Interviewer: The target is small ribosomal subunit protein uS19 from Coxiella burnetii: MPRSTNKGPFVDHHLMKKVDQAQKEGSKRPIKTWSRRSMVVPEMVGLTIAIHNGRQHVPVYISENMVGHKLGEFAITRTFRAHSGDRKAKKEGEK

The starting minibinder has 67 residues: SEEDEAVLASIKAQLRRLRRRFRRLMRLYYAMGGTSPRLERRSFRLTRRYRRLVERARRQKEAAAQQ

In silico complex, binder last:
Amino acid sequence: MPRSTNKGPFVDHHLMKKVDQAQKEGSKRPIKTWSRRSMVVPEMVGLTIAIHNGRQHVPVYISENMVGHKLGEFAITRTFRAHSGDRKAKKEGEK
Amino acid sequence: SEEDEAVLASIKAQLRRLRRRFRRLMRLYYAMGGTSPRLERRSFRLTRRYRRLVERARRQKEAAAQQ
């Protein structure tokens, strides 16, 4: 059953396990996740989550105003900047 | 203004209470193996309520800045 298809607050359980442990330890280490579809929940506030954007994990500090959004909204994909078509020379460092 | 500060403080207090409730809910959720549809829906409702309250605080700050 597609519980991961945005019917409720999908939060990957591996991610939430890491979040819970980080809160218990007071750890400030970034938590890596591939789960762009996970919703930002209140327990994540104050943590840094490294969200995969299709190329790399982008560390994002989670603030209160992010709660309720999906994590992927805060790790804009590299393709969003039209890297391969528009900014090839500048972004690739060919110069 | 003091009135605007009191409203913002009240909203912040509500946000803190919702964070505590959410933490308790998620602890129960993961104690049950992270597969309870009922607890997922409840966490969704709390998260949406939290988001609405954050938006109210943002609008309150904007209104106060206009005064």

What is the site like?

Designer: The target offers hydrophobic residues, including Pro9, Phe10, Met39, Val41, Pro42 and Val67, alongside polar Glu43, Glu64 and His69. Every structure and outcome here reflects a model's prediction, not a laboratory measurement.

Interviewer: What does T47G/R51E do?

Designer: Both changes lie in binder helix 2, whose contacts are unknown because the starting design has no reliable placement. The mutant ranks worse and remains unplaced, so contacts offer no explanation.

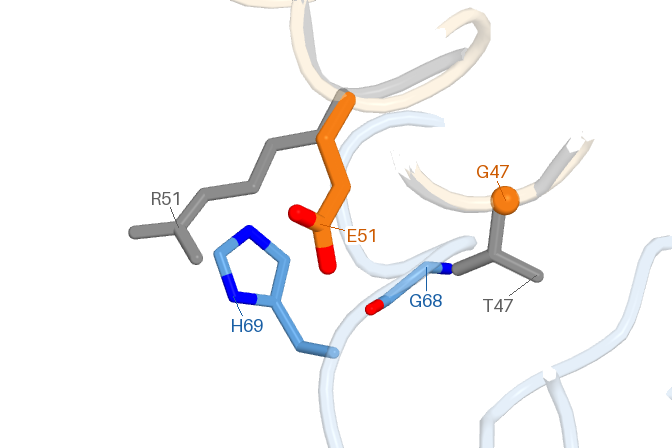
T47G/R51E near target Gly68 and His69, with the old binder overlaid on the new pose, old side chains gray, new ones orange and target residues blue. These views use one predicted model apiece and draw its polar contacts as dashes; a bond that most other predictions lack is treated as absent in the text.

Interviewer: And R41S/V54K?

Designer: These also replace helix 2 residues without known partners. The pair is predicted to impair binding, and the pose stays too uncertain to say why.

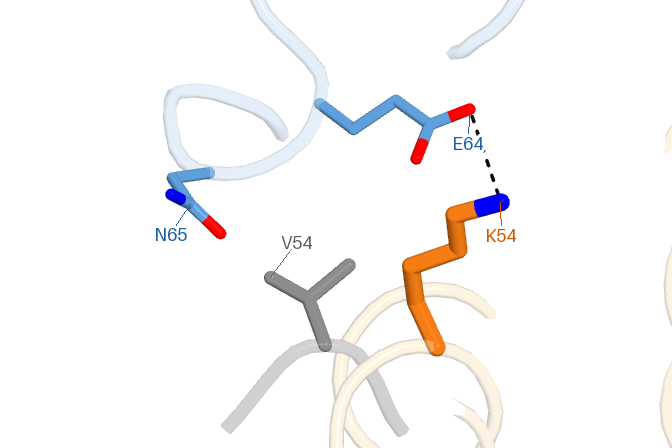
V54K beside target Glu64 and Asn65.

Interviewer: What about F22L/R41M/Y50F/R51K?

Designer: This spans both helices, again without established contacts. It is inferior by the score, and no dependable pose emerges.

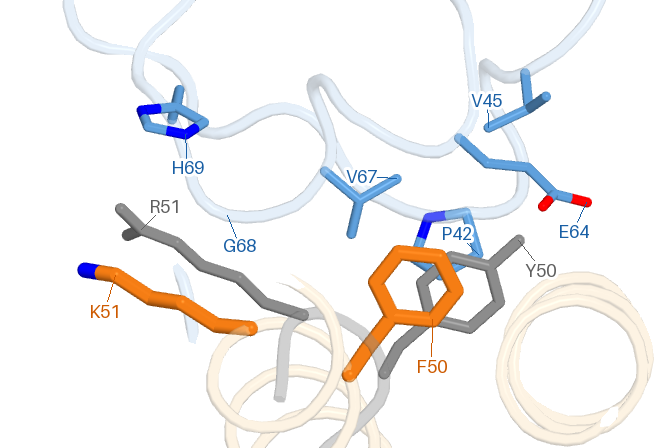
Y50F/R51K near target Pro42, Glu64, Val67 and His69.

Interviewer: How does F22V fare?

Designer: Binder Phe22, in helix 1, has no assignable partner. The mutant ranks better and becomes the working design. A credible pose appears, with valine against target Pro42; perhaps the smaller side chain fits these surroundings more easily.

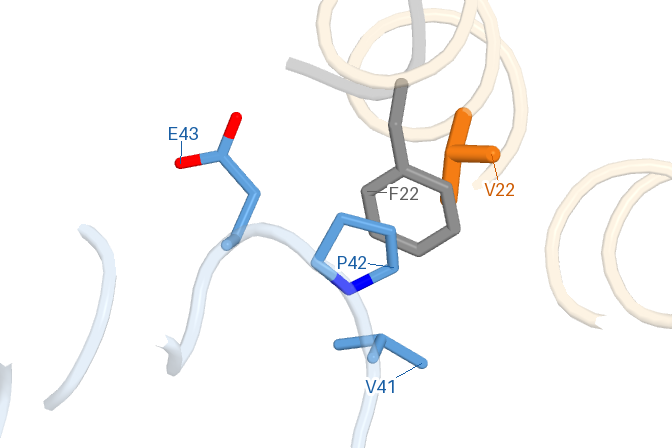
F22V beside target Val41, Pro42 and Glu43.

Interviewer: What does E5D do?

Designer: Binder Glu5, in helix 1, makes no consistent target contact. The ranking is about the same, and aspartate likewise finds no partner. Glutamate stays.

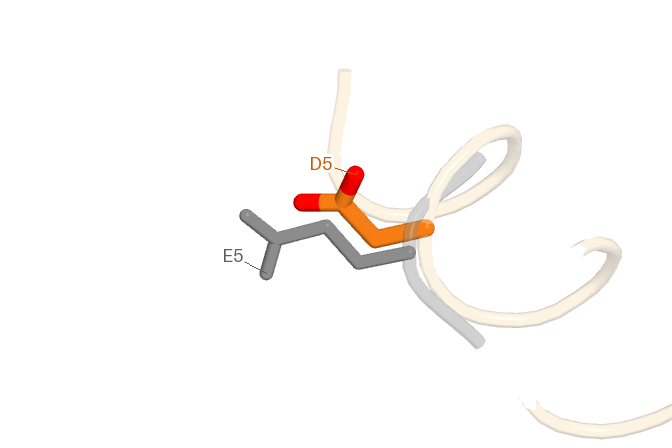
E5D, with no target residue close enough to draw.

Interviewer: And F44N?

Designer: Binder Phe44, in helix 2, rests against target Phe10 and Met39. The change is predicted to diminish binding. The pose becomes uncertain, probably because small, polar asparagine cannot replace the ring's hydrophobic surface.

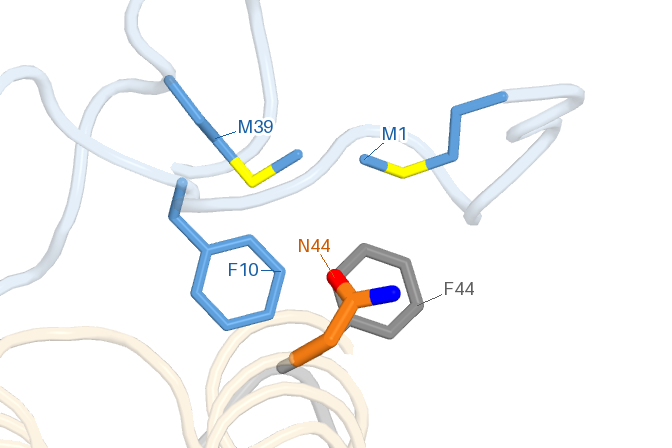
F44N near target Phe10 and Met39.

Interviewer: What about Y29A/F44I?

Designer: Binder Tyr29, in helix 1, grazes target Pro9, while binder Phe44 covers target Phe10 and Met39. This mutant ranks worse and loses its reliable placement. Hydrophobicity alone may not suffice at 44, though removing the tyrosine could also be responsible.

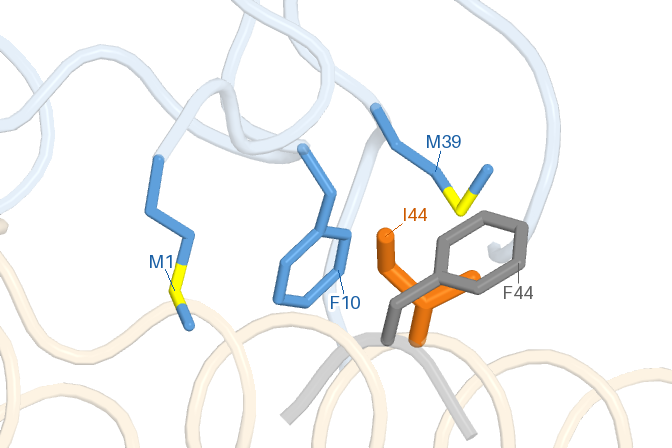
F44I near target Phe10 and Met39.

Interviewer: What happens with V22F/T47I/R51M/A57Q?

Designer: Binder Val22 touches target Pro42. In helix 2, Thr47 skims the target's hydrophobic patch, Arg51 hydrogen-bonds to target His69, and Ala57 has no regular partner. The combination is predicted to improve binding and is carried forward.

The pose shifts. The restored phenylalanine meets target Phe10, Val41 and Pro42, and isoleucine sits against target Met39, Val41, Pro42 and Val67. Methionine reaches target Val67 and Gly68, while glutamine brushes target Glu64. Fuller hydrophobic packing may outweigh the losses, including binder Arg27's salt bridge to target Asp20, but no single change can take credit.

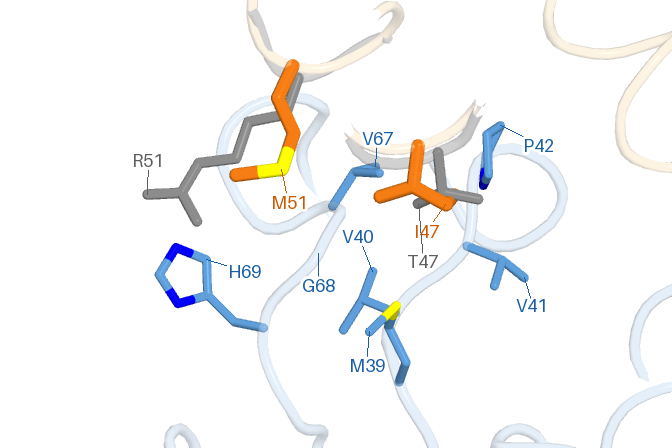
T47I/R51M near target Met39, Val41, Pro42, Val67 and His69.

Interviewer: And L15F/F22V/M26R/Y30F?

Designer: In helix 1, Leu15 brushes target Glu64, Phe22 covers the hydrophobic patch, and Met26 grazes target Phe10. Binder Tyr30 touches target Pro9, His13 and Met16 and hydrogen-bonds to the Val11 backbone. The mutant ranks far worse.

Binder Val22 keeps only target Pro42, and binder Phe30, lacking the hydroxyl, only target His13. Binder Phe15 meets target Glu64, which loses its hydrogen bond from binder Tyr50. The arginine forms salt bridges with target Asp20 and Glu43, apparently too little compensation for the lost packing and hydrogen bonds.

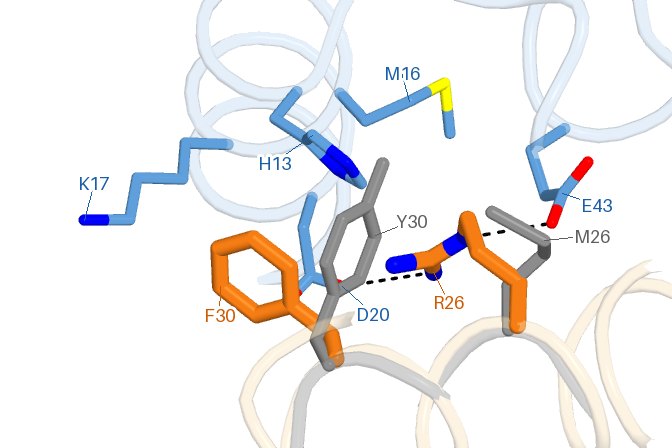
M26R/Y30F near target His13, Met16, Asp20 and Glu43, with the old binder overlaid on the new pose.

Interviewer: What does E5D do in this working design?

Designer: Binder Glu5 still lacks a target partner. Here the change is superior by the score and is kept. Aspartate makes no lasting contact either, although binder Tyr29 and Glu40 now reach target Phe10. Any effect seems indirect.

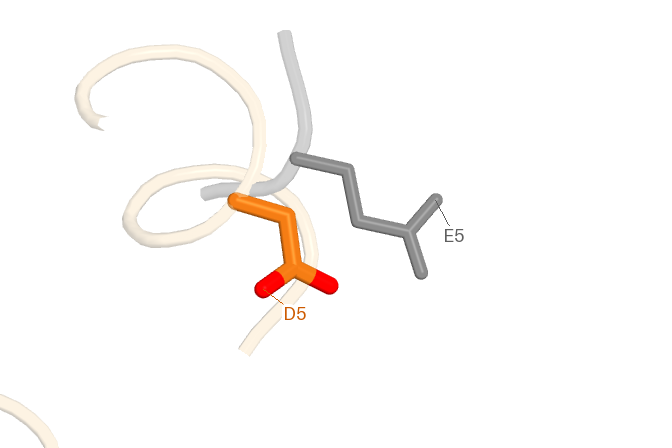
E5D, with no target residue within drawing range.

Interviewer: How about S43A/M51R?

Designer: In helix 2, Ser43 touches target Phe10, and Met51 lies against target Val67 and Gly68. The pair is predicted to boost binding and joins the working design. Alanine keeps the contact, while arginine rests on target Val67 and hydrogen-bonds to its backbone and to His69. Those bonds may help, as may alanine's nonpolar, helix-favoring character.

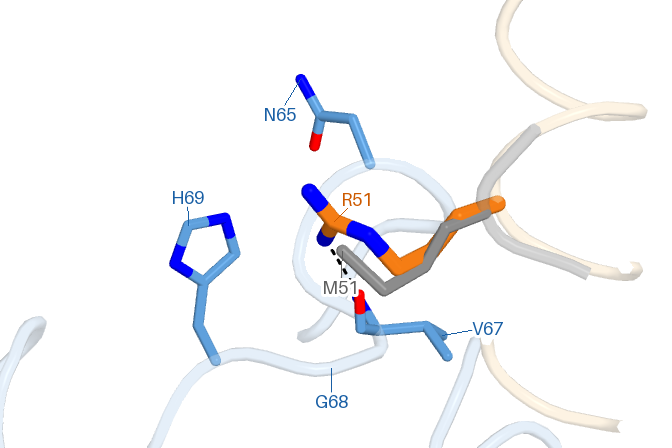
M51R beside target Val67, Gly68 and His69.

Interviewer: And Y29V/G34Y/Y50R/R51H?

Designer: Binder Tyr29 contacts target Pro9 and Phe10, and Gly34, in the binder's loop, skims target Gly8 and Pro9. Binder Tyr50 touches target Pro42 and Val67 and hydrogen-bonds to Glu64; binder Arg51 makes the bonds just described. The mutant is predicted to bind far worse. No trustworthy pose remains, possibly because aromatic packing and hydrogen bonds go together.

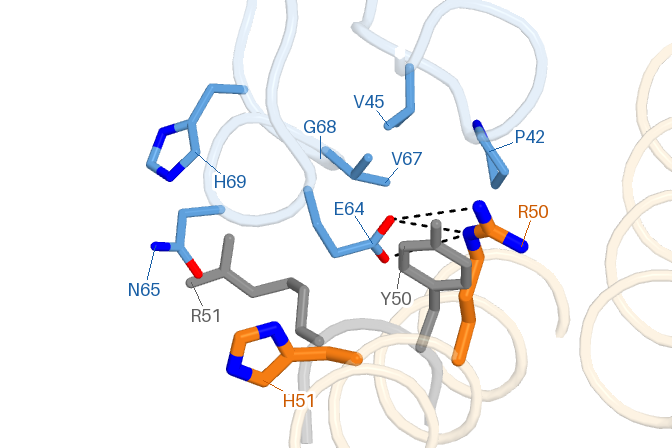
Y50R/R51H near target Pro42, Glu64, Val67 and His69.

Interviewer: What about V54Y?

Designer: Binder Val54, in helix 2, sits against target Glu64. The mutant ranks much worse. Tyrosine keeps that contact, but binder Arg19 loses target Glu43, and binder Tyr29 loses target Pro9 and Phe10. The added bulk may nudge helix 1 out of position.

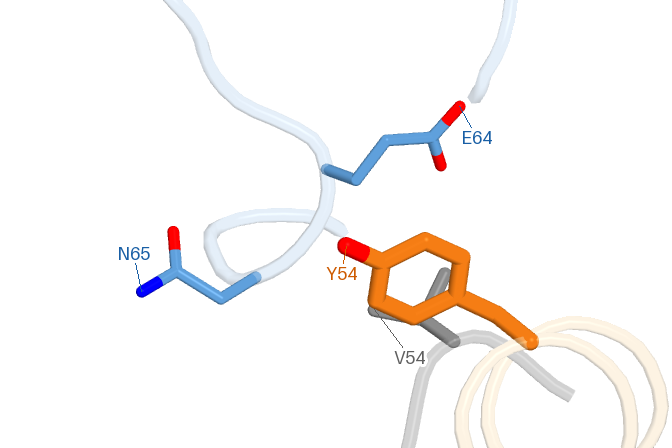
V54Y beside target Glu64 and Asn65.

Interviewer: How does D4E/F22M/F44N/Q57Y fare?

Designer: Binder Phe22 and Phe44 both engage the patch around target Phe10. Binder Asp4 has no partner, and Gln57 just reaches target Glu64. The result is far inferior by the score. Methionine retains only target Pro42, the other new residues make no stable contact, and binder Tyr29 disengages. Losing both rings is the likeliest cause.

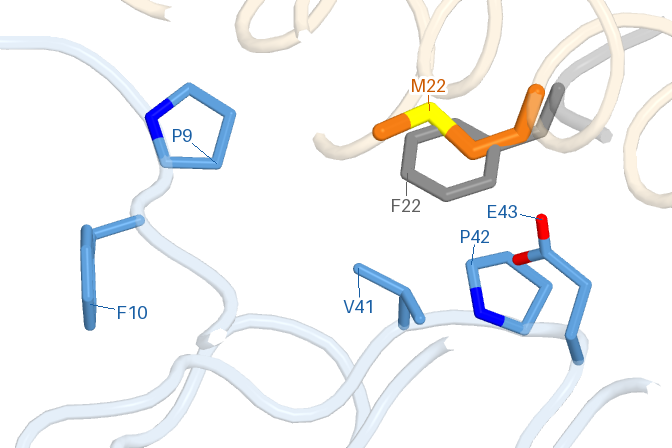
F22M near target Phe10, Val41 and Pro42.

Interviewer: And R19H/M26I/Y30N/F44W?

Designer: In helix 1, Arg19 hydrogen-bonds to target Gln23 and lies along Pro42 and Glu43. Binder Met26 touches target Phe10 and Val11, binder Tyr30 bonds to the target's backbone, and binder Phe44 covers target Phe10 and Met39. These changes are predicted to impair binding severely. The placement turns uncertain, so blame cannot be divided.

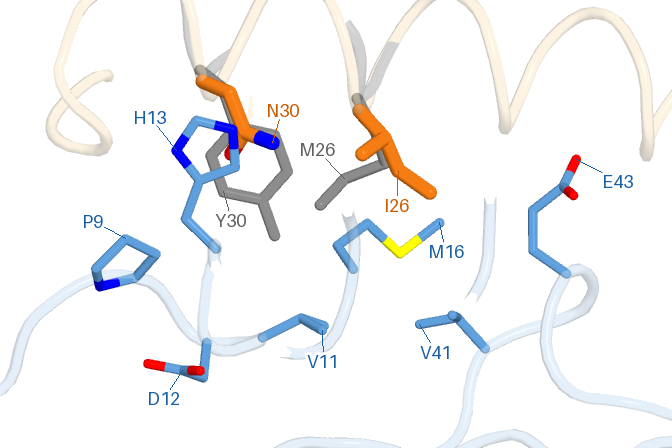
M26I/Y30N near target Pro9, Val11, His13 and Met16, with the mutant overlaid on the earlier pose.

Interviewer: What does L15I/F22W do?

Designer: Binder Leu15 brushes target Glu64, and binder Phe22 fits against target Phe10, Val41 and Pro42. The mutant ranks far worse. Isoleucine finds no partner, while tryptophan trades target Phe10 for Pro9 and hydrogen-bonds to Glu43. Helix 2 gains contacts with target Gly8 and Pro9, but binder Met26 loses target Phe10 and Val11. The larger ring may disturb neighboring packing.

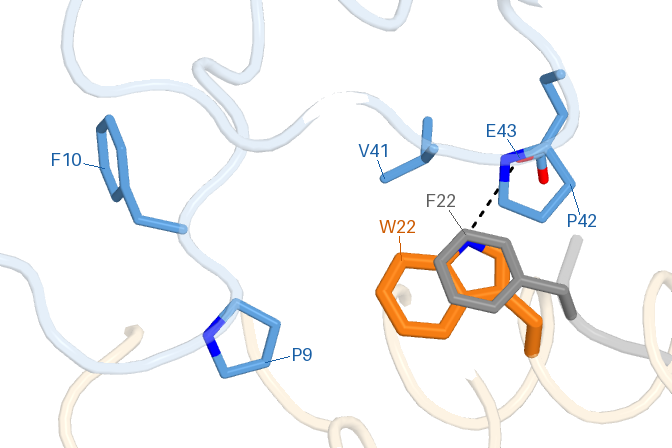
F22W near target Pro9, Phe10, Val41, Pro42 and Glu43.

Interviewer: And A43Y?

Designer: Binder Ala43 lies against target Phe10. The change is predicted to diminish binding greatly. Tyrosine reaches target Phe10 and Val41, but binder Phe22 loses that valine, and binder Arg19 and Arg23 stop packing against target Glu43. The ring probably crowds an already filled space.

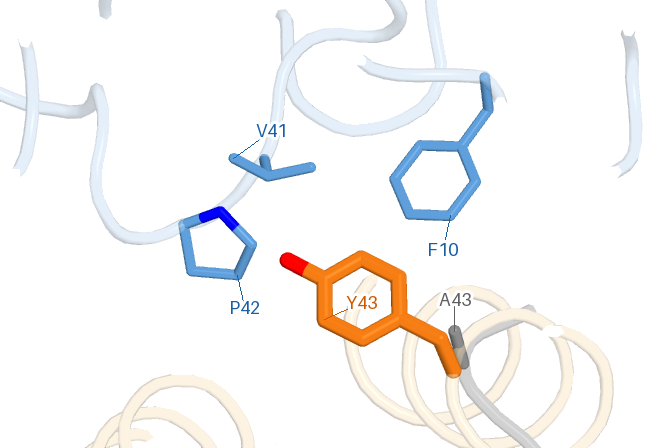
A43Y beside target Phe10, Val41 and Pro42.

Interviewer: Which design is best overall?

Designer: The one carrying E5D/S43A/T47I/A57Q, which ranks far better than the start and has a confidently predicted interface: SEEDDAVLASIKAQLRRLRRRFRRLMRLYYAMGGTSPRLERRAFRLIRRYRRLVERQRRQKEAAAQQ

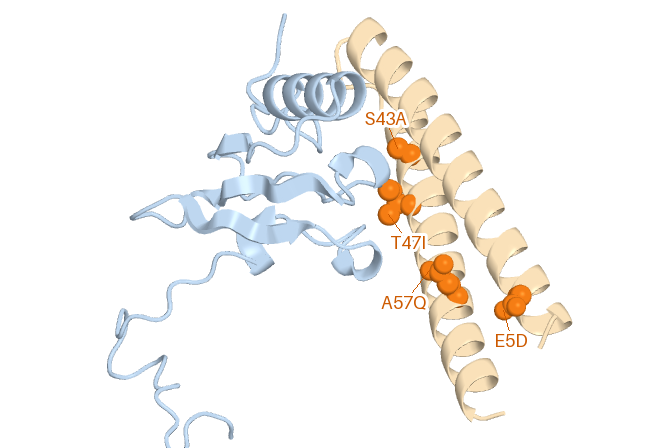
The final complex, with the target pale blue, the binder pale orange and side chains differing from the start as orange spheres.

Interviewer: What does this target want from a binder?

Designer: The predictions favor a closely fitted hydrophobic center, with binder Phe22, Met26, Tyr29, Phe44 and Ile47 covering the target's Phe10 and Pro42 region. Position 22 depends on context: valine ranks better in the starting sequence, while phenylalanine belongs to the best combination.

Around that center, they favor side chains that both pack and make polar bonds: binder Tyr30 to the target's Val11 backbone, Tyr50 to target Glu64, Arg51 to target Val67 and His69, Arg19 to target Gln23, and Arg23 to target Glu43. Support for these comes from combined changes or modelled contacts alone.

They also favor compact residues at binder positions 43 and 54, and disfavor tyrosine there, asparagine at 44, and new contacts gained at the expense of the central packing.